# Varying a minibinder against a Methylococcaceae carbonic anhydrase

Our surface today is a patch of loops and short helical stretches on a carbonic anhydrase from Methylococcaceae. It mixes acidic side chains and lysines with nonpolar features: prolines, a phenylalanine and an isoleucine. An 83-residue minibinder covers it with two helices and an N-terminal loop. Every structure and binding effect here is computed rather than measured.

The target: MNQNFTLLACLTIFSQVLNPTEAFAADGHADPHWTYEEQESWGELKDQLYKPPFPYAECGIGQKQSPVNIEPGSTVRVEKIDELQPNYMEIPLSLTNNGHTIRANTSRGKLNFGNNEYDLVQFHFHAPSEHLLNGVAYPLEIHFVNGTADGRMAVLGVLVKAGAHNPAFQEILEQSPKHIGDTSNPPLMIRPARLLPEHTQHFYTYAGSLTTPPCSEGVQWFVLQDILEVSEQQIRDFNSKFYHDNARAEQKLNGRVLDAH

The starting binder: SFEISGEGMTLEEFEEALVFFEQALDTMHELLAVAEQNLRQDEASPASTEAGIERVRKRIARHKARIAEVQQDRANVIREFLA

The predicted pose of the binder on its target:
């Protein structure tokens, strides 16, 4: 009797931590609906089942929110660099349109940084970019979401510009479901490392948050300095077929200083 | 706002409702305080636009209105319980 309730609560909490925008309470209760048009009010969205009844209050109250404007001239350069190693091996292609992004579901891959090892949980796309570089948005940003069993999270952010055609991104464009709520599981493999620039050892890092509700803080951000290229047509196709304005506005640094590696 | 009626409540349910309103109002006041701090920062910054400042002012007004609304909901629950 009590074991079913305990197991159900654990599955609900686990799902919300790893995939907050798709979390669905195991008791059939749906978390509050949100849109990017109302992003300034996310912290005010109410749900009487929560105590306090604002499940996304951190979006409005949190002092270490993401994304941010990155100003390289204001960063602290780190001379003894722990190596950042995204070891993203080939995986079955699984793509969900969740109404806020196209998400690739994963259960393989590692991100290593110093003595920290994270598992790749999923990656997804924003258009335009969420992080700004010297106040400038890029056409796209890819977030590789990584986590540990004890709940630590790291997000690897990749800024994307128009340039060379990217075959891995092309496969995502062709296989992504257009209907909100749909998942596509074609009998195909994808190599997430093909969505990284050639060099991954130079990055900015800071303590931030998820960029969507619940906007949970405690996220270690790594934003690569090198920019990935996809073709101009691929950018237009993503924007016209899927998303063109699914980016949270920049958040105040509140005294945070980014490290540059 | 919240769908809570004081009509027919037990004393225990009424006490739980008062705790609920206290927790809700505490969070709403924290949201307001952050919005007020952001307005002060924006007003002091030469990078801020008039449109951006006005959006924050409207958000503050909305917070205050919502707080007043929840305070009235609490007052209604109290009145209904005591009737």
């Amino acid at each position: 009797m009590n074991q079913n309730f305990t197991l159900l609560a654990c599955l609900t909490i686990f799902s919300q931590v790893l995939n907050p925008t798709e979390a669905f309470a195991a008791d059939g209760h749906a978390d509050p609906h949100w849109t990017y048009e109302e992003q300034e009010s996310w912290g005010e969205l109410k749900d009487q089942l929560y105590k306090p009844p604002f499940p996304y209050a951190e979006c409005g109250i949190g002092q270490k929110q993401s994304p941010v404007n990155i100003e390289p001239g204001s960063t602290v350069r780190v001379e003894k660099i722990d190596e950042l190693q995204p070891n993203y091996m080939e995986i079955p292609l699984s793509l969900t349109n969740n109404g806020h992004t196209i998400r690739a579901n994963t259960s393989r891959g590692k991100l290593n940084f110093g003595n920290n090892e994270y598992d790749l949980v999923q990656f997804h796309f924003h258009a335009p970019s969420e992080h700004l570089l010297n106040g400038v948005a890029y056409p796209l940003e890819i977030h590789f979401v990584n986590g540990t069993a004890d709940g630590r999270m790291a997000v690897l952010g990749v800024l994307v510009k128009a340039g060379a055609h990217n075959p891995a991104f092309q496969e995502i464009l062709e296989q992504s479901p257009k209907h909100i709520g749909d998942t596509s599981n074609p009998p195909l493999m994808i190599r997430p490392a093909r969505l990284l620039p050639e060099h991954t050892q130079h990055f900015y890092t800071y303590a931030g948050s998820l960029t969507t509700p619940p906007c949970s803080e405690g996220v270690q951000w790594f934003v690569l300095q090198d920019i990935l290229e996809v073709s101009e047509q691929q950018i237009r196709d993503f924007n016209s077929k899927f998303y063109h304005d699914n980016a949270r506005a920049e958040q105040k640094l509140n005294g945070r200083v980014l490290d540059a590696h | 706002s919240f769908e809570i009626s004081g009509e027919g409540m037990t004393l225990e349910e009424f006490e739980e409702a008062l705790v609920f309103f206290e927790q809700a109002l505490d969070t709403m006041h924290e949201l307001l305080a952050v919005a007020e701090q952001n307005l002060r920062q924006d007003e002091a910054s030469p990078a801020s636009t008039e449109a951006g400042i006005e959006r924050v002012r409207k958000r503050i007004a909305r917070h205050k209105a919502r707080i007043a609304e929840v305070q009235q909901d609490r007052a209604n629950v109290i009145r209904e319980f005591l009737a």

The binder's loop lies against target K46, Q48 and P53. Its first helix runs from target P52, P53 and F54 past I61 to K252, while its second faces target E40, S41 and E44. Each step makes one mutation in the template, our best design so far.

1. We begin with A24I, and predicted affinity falls far below the template's. Alanine in the first helix rests against target P53, whereas the isoleucine variant cannot be reliably placed on the target. Probably there is too little room for a branched side chain, so alanine stays.

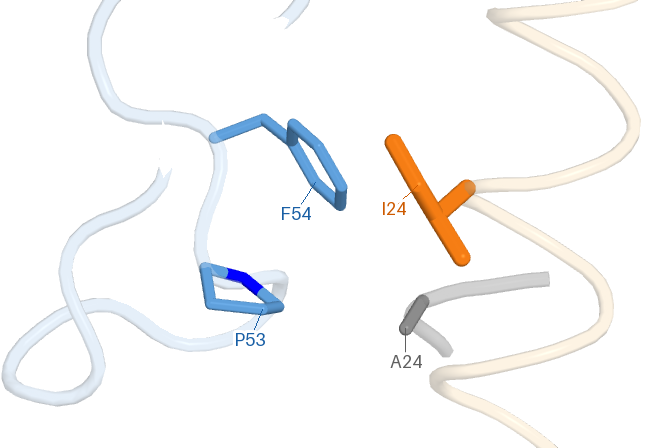
A24I beside target P53 and F54, with the old side chain gray, the new one orange and target residues blue. Only one of the repeated predictions is pictured each time, with dashes for its possible hydrogen bonds; the discussion ignores those that don't recur across predictions.

2. For R55S, the predicted outcome is a large loss of affinity. Arginine in the second helix forms a salt bridge with target E40. Serine has neither its charge nor its reach, and no dependable binding arrangement emerges. We keep the template.

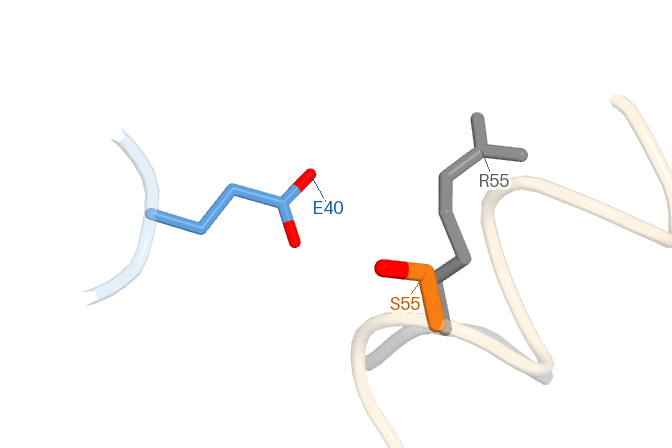
R55S near target E40, overlaid on the template's pose.

3. In the R55Q variant, the modelled interaction is greatly weakened. Glutamine is longer than serine and can hydrogen-bond, yet the binder's placement is again uncertain. Polarity alone apparently cannot replace the salt bridge to target E40, and arginine remains.

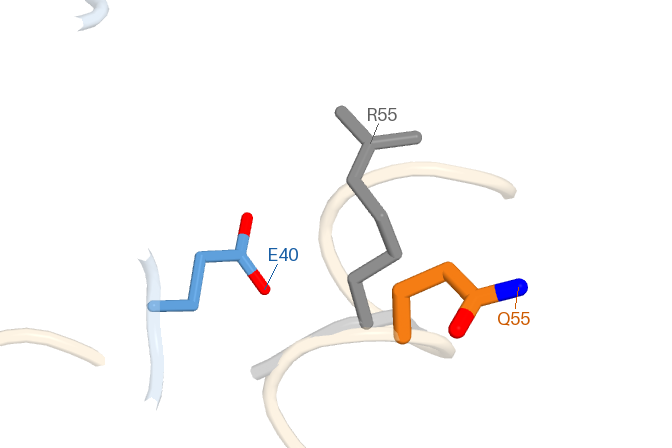
R55Q near target E40, overlaid on the template's pose.

4. According to the model, Q23D probably boosts affinity. Glutamine and aspartate both sit against target P52 from the first helix, so the contacts don't explain the gain. The new negative charge may suit nearby target K51, though no salt bridge appears. Q23D joins the template.

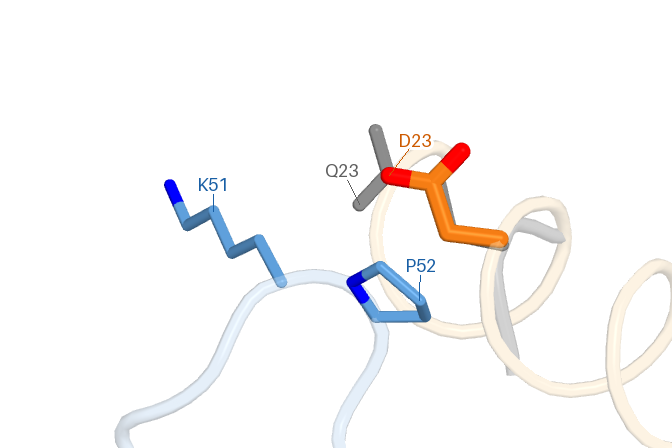
Q23D with target K51 and P52.

5. The R55V variant's affinity is estimated to be far lower than the new template's. Short, nonpolar valine cannot pair with target E40 as arginine does, which may be why no convincing complex results. We set it aside.

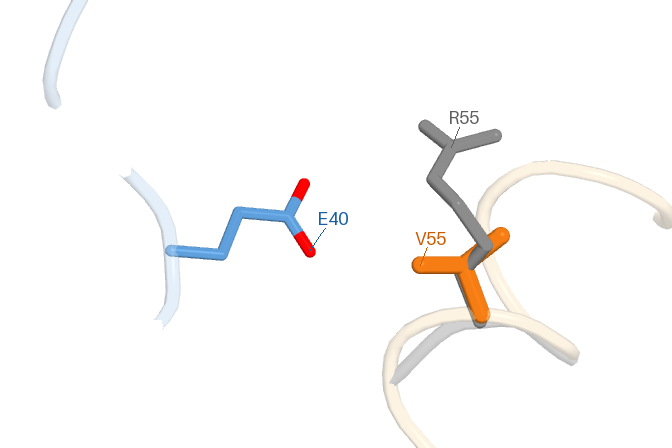
R55V near target E40, overlaid on the template's pose.

6. Now look at E30F, which is predicted to impair binding severely. Glutamate in the first helix lies against target I61. With phenylalanine the binder docks differently, and the ring meets target P139, A162, E232 and I235. These contacts belong to another site, so they don't reinforce the original interface. Glutamate stays.

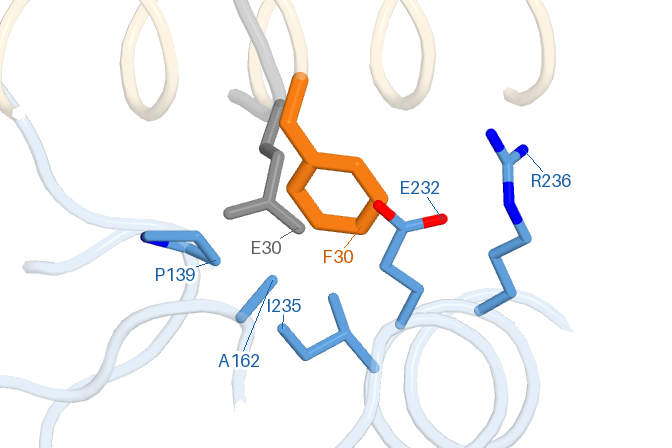
E30F with target P139, A162, E232, I235 and R236, the template overlaid on the variant.

7. With H63V on the binder, predicted affinity rises above the template's. Valine in the second helix touches target E44, as histidine does, and binder A24 gains a contact with target F54. Perhaps the smaller side chain lets the helices settle more snugly. We carry H63V forward.

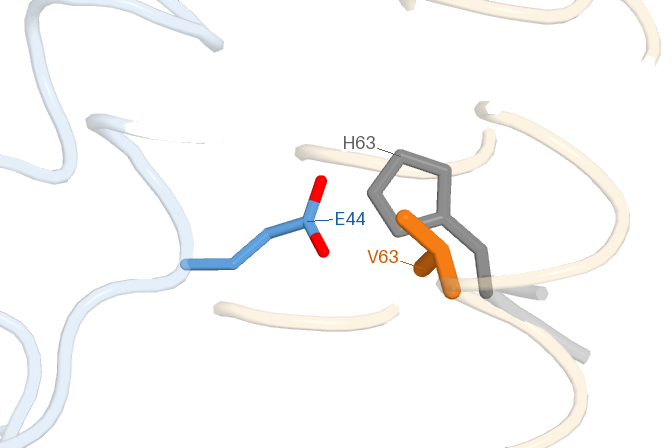
H63V beside target E44.

8. For F2S, we get a steep predicted loss of affinity. This loop phenylalanine nestles against target K46, Q48, P53 and F54, while serine makes no lasting contact. The binder shifts, and its E3 loses a backbone hydrogen bond to target Q48. The ring seems to anchor the loop, and we retain it.

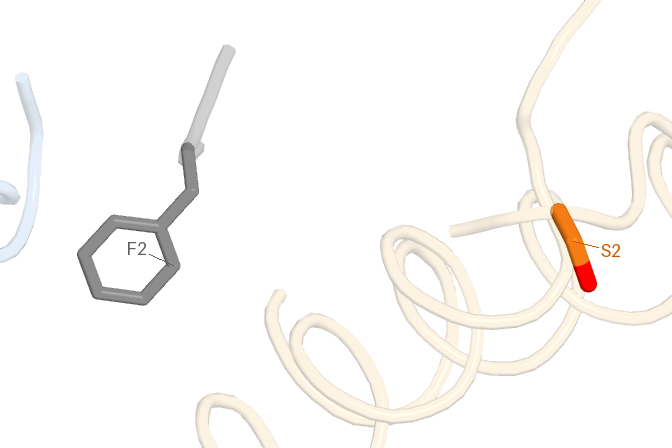
F2S, with the template overlaid on the variant.

9. In the R62E variant, the computed interaction is much weaker. Arginine in the second helix hydrogen-bonds to the backbone of target E40 and forms a salt bridge with target E44. With glutamate, the model cannot place the binder confidently, plausibly because acid now faces acid. The template stands.

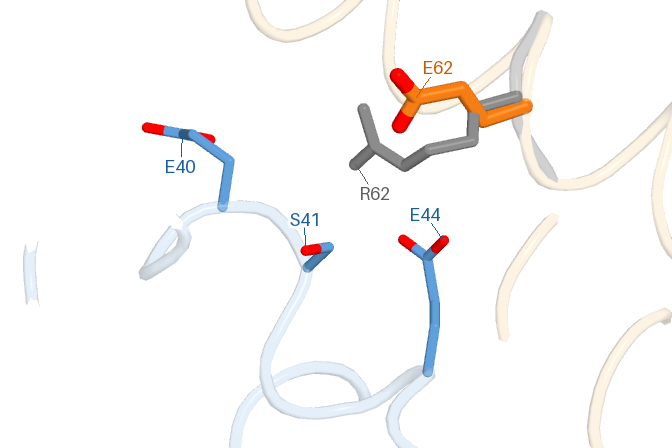
R62E with target E40, S41 and E44, overlaid on the template's pose.

10. The model says N38H probably lowers affinity, and by a lot. Asparagine in the first helix leans on target K252, but the histidine variant has no trustworthy pose. Its bulkier ring may fit poorly against the lysine. We keep asparagine.

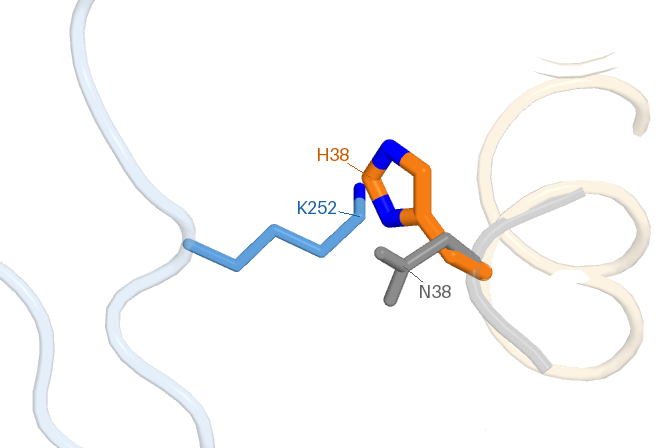
N38H near target K252, overlaid on the template's pose.

11. The F20W variant's affinity is estimated to be lower than the template's. Tryptophan keeps this first-helix position's contacts with target Q48 and P53, reaches target F5 and hydrogen-bonds to the backbone of target Y50. However, binder D23 leaves target P52, and binder A24 leaves target F54. The larger ring seems to cost its neighbours more than it gains, so phenylalanine stays.

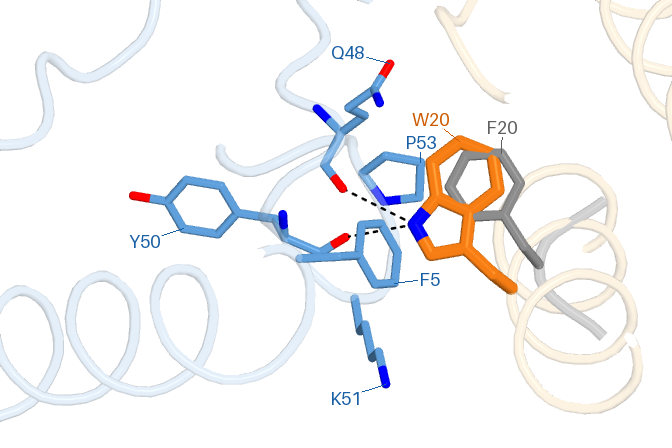
F20W among target F5, Q48, Y50, K51 and P53.

12. Now look at E3T, which leaves predicted binding about where it is. The loop's backbone hydrogen bond to target Q48 survives, and threonine adds another hydrogen bond to that residue. Such a bond may merely replace one with water. We don't carry the mutation forward.

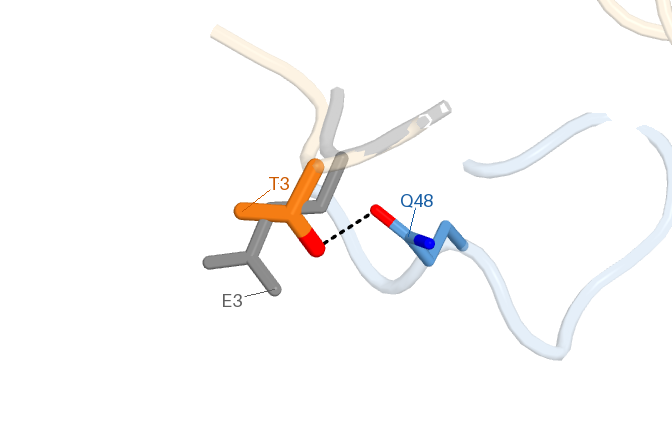
E3T beside target Q48.

13. With R66I on the binder, predicted affinity increases. Arginine in the second helix touches target E44 and forms a salt bridge with it. Isoleucine gives up the bridge, keeps the packing and also reaches target F54. Meanwhile, binder R55 gains packing against target E40, and binder A24 loses its contact with target F54. Nonpolar contact with that ring may be worth more here than the charge pair. R66I enters the template.

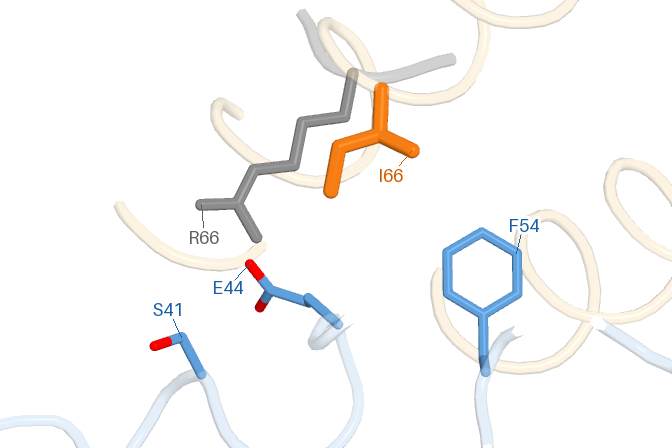
R66I with target S41, E44 and F54.

14. For R55K, the prediction is essentially no change in affinity. In this template arginine lies against target E40, and lysine does the same. Alongside serine, glutamine and valine, this suggests that a long, positive side chain is what matters. The template keeps arginine.

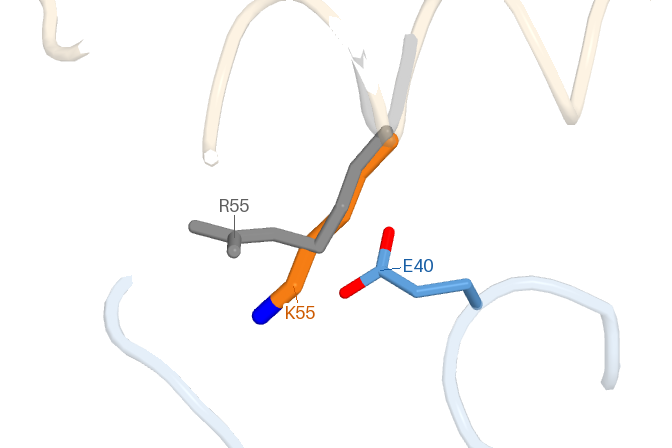
R55K beside target E40.

15. In the F20E variant, the modelled interaction is sharply weakened. Glutamate trades the ring's packing against target Q48 and P53 for contact and a salt bridge with target K51. Binder S1 gains a backbone hydrogen bond to target K46, but binder F2 and E3 lose their hold on target Q48, and binder D23 leaves target P52. The new polar contacts apparently cannot make up for the lost packing. The template is unchanged.

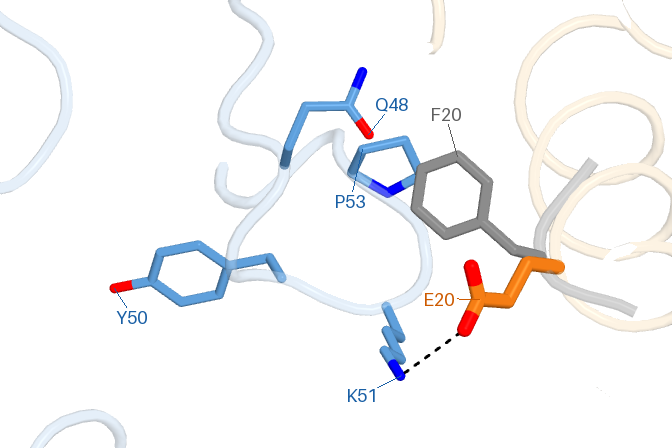
F20E among target Q48, Y50, K51 and P53.

16. By the model's account, E30R probably makes little difference to affinity. Arginine lies against target I61, just as glutamate does. Since either charge is tolerated and phenylalanine is not, the contact may rely on the carbon stem of a flexible, polar side chain. We keep glutamate.

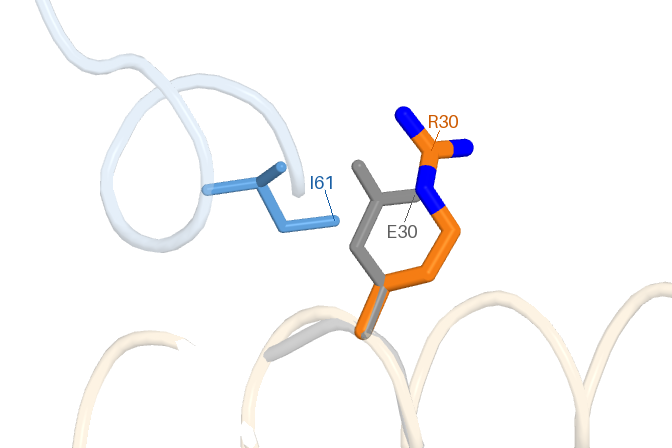
E30R beside target I61.

The best design in the series is Q23D+H63V+R66I. It is predicted to bind far better than the start, and its interface is modelled with confidence.

Its sequence: SFEISGEGMTLEEFEEALVFFEDALDTMHELLAVAEQNLRQDEASPASTEAGIERVRKRIARVKAIIAEVQQDRANVIREFLA

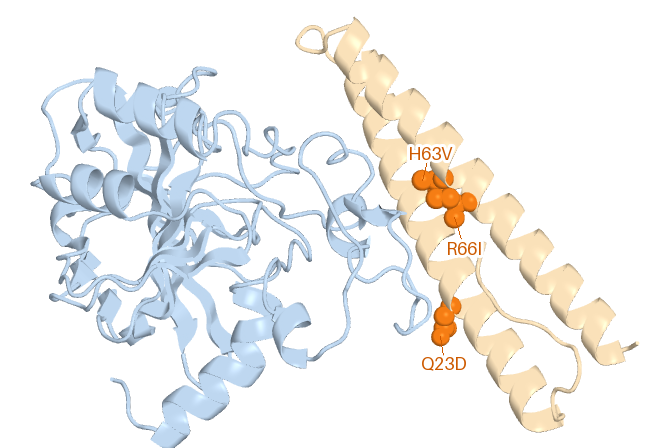
The whole final complex, with the target pale blue, the binder pale orange and the side chains of Q23D+H63V+R66I as orange spheres.

So what does this target want? Around target Q48 and P53, the predictions favor phenylalanine at binder positions 2 and 20, with a small alanine at 24. Facing target E40 and E44, they favor long, positive side chains: arginine or lysine at binder position 55 and arginine at 62. Further along that helix they prefer nonpolar ones, valine at 63 and isoleucine at 66, the latter reaching target F54. On the first helix, they favor aspartate at 23 by target P52 and asparagine at 38 by target K252. Binder position 3 accepts glutamate or threonine, and 30 accepts glutamate or arginine.

On the binder, the predictions argue against extra bulk at 20, 24 and 38, a phenylalanine at 30, removing the ring at 2 or 20, neutralizing 55 and reversing the charge at 62. They also favor judging a mutation by the whole interface, since a side chain can gain contacts while its neighbours lose theirs.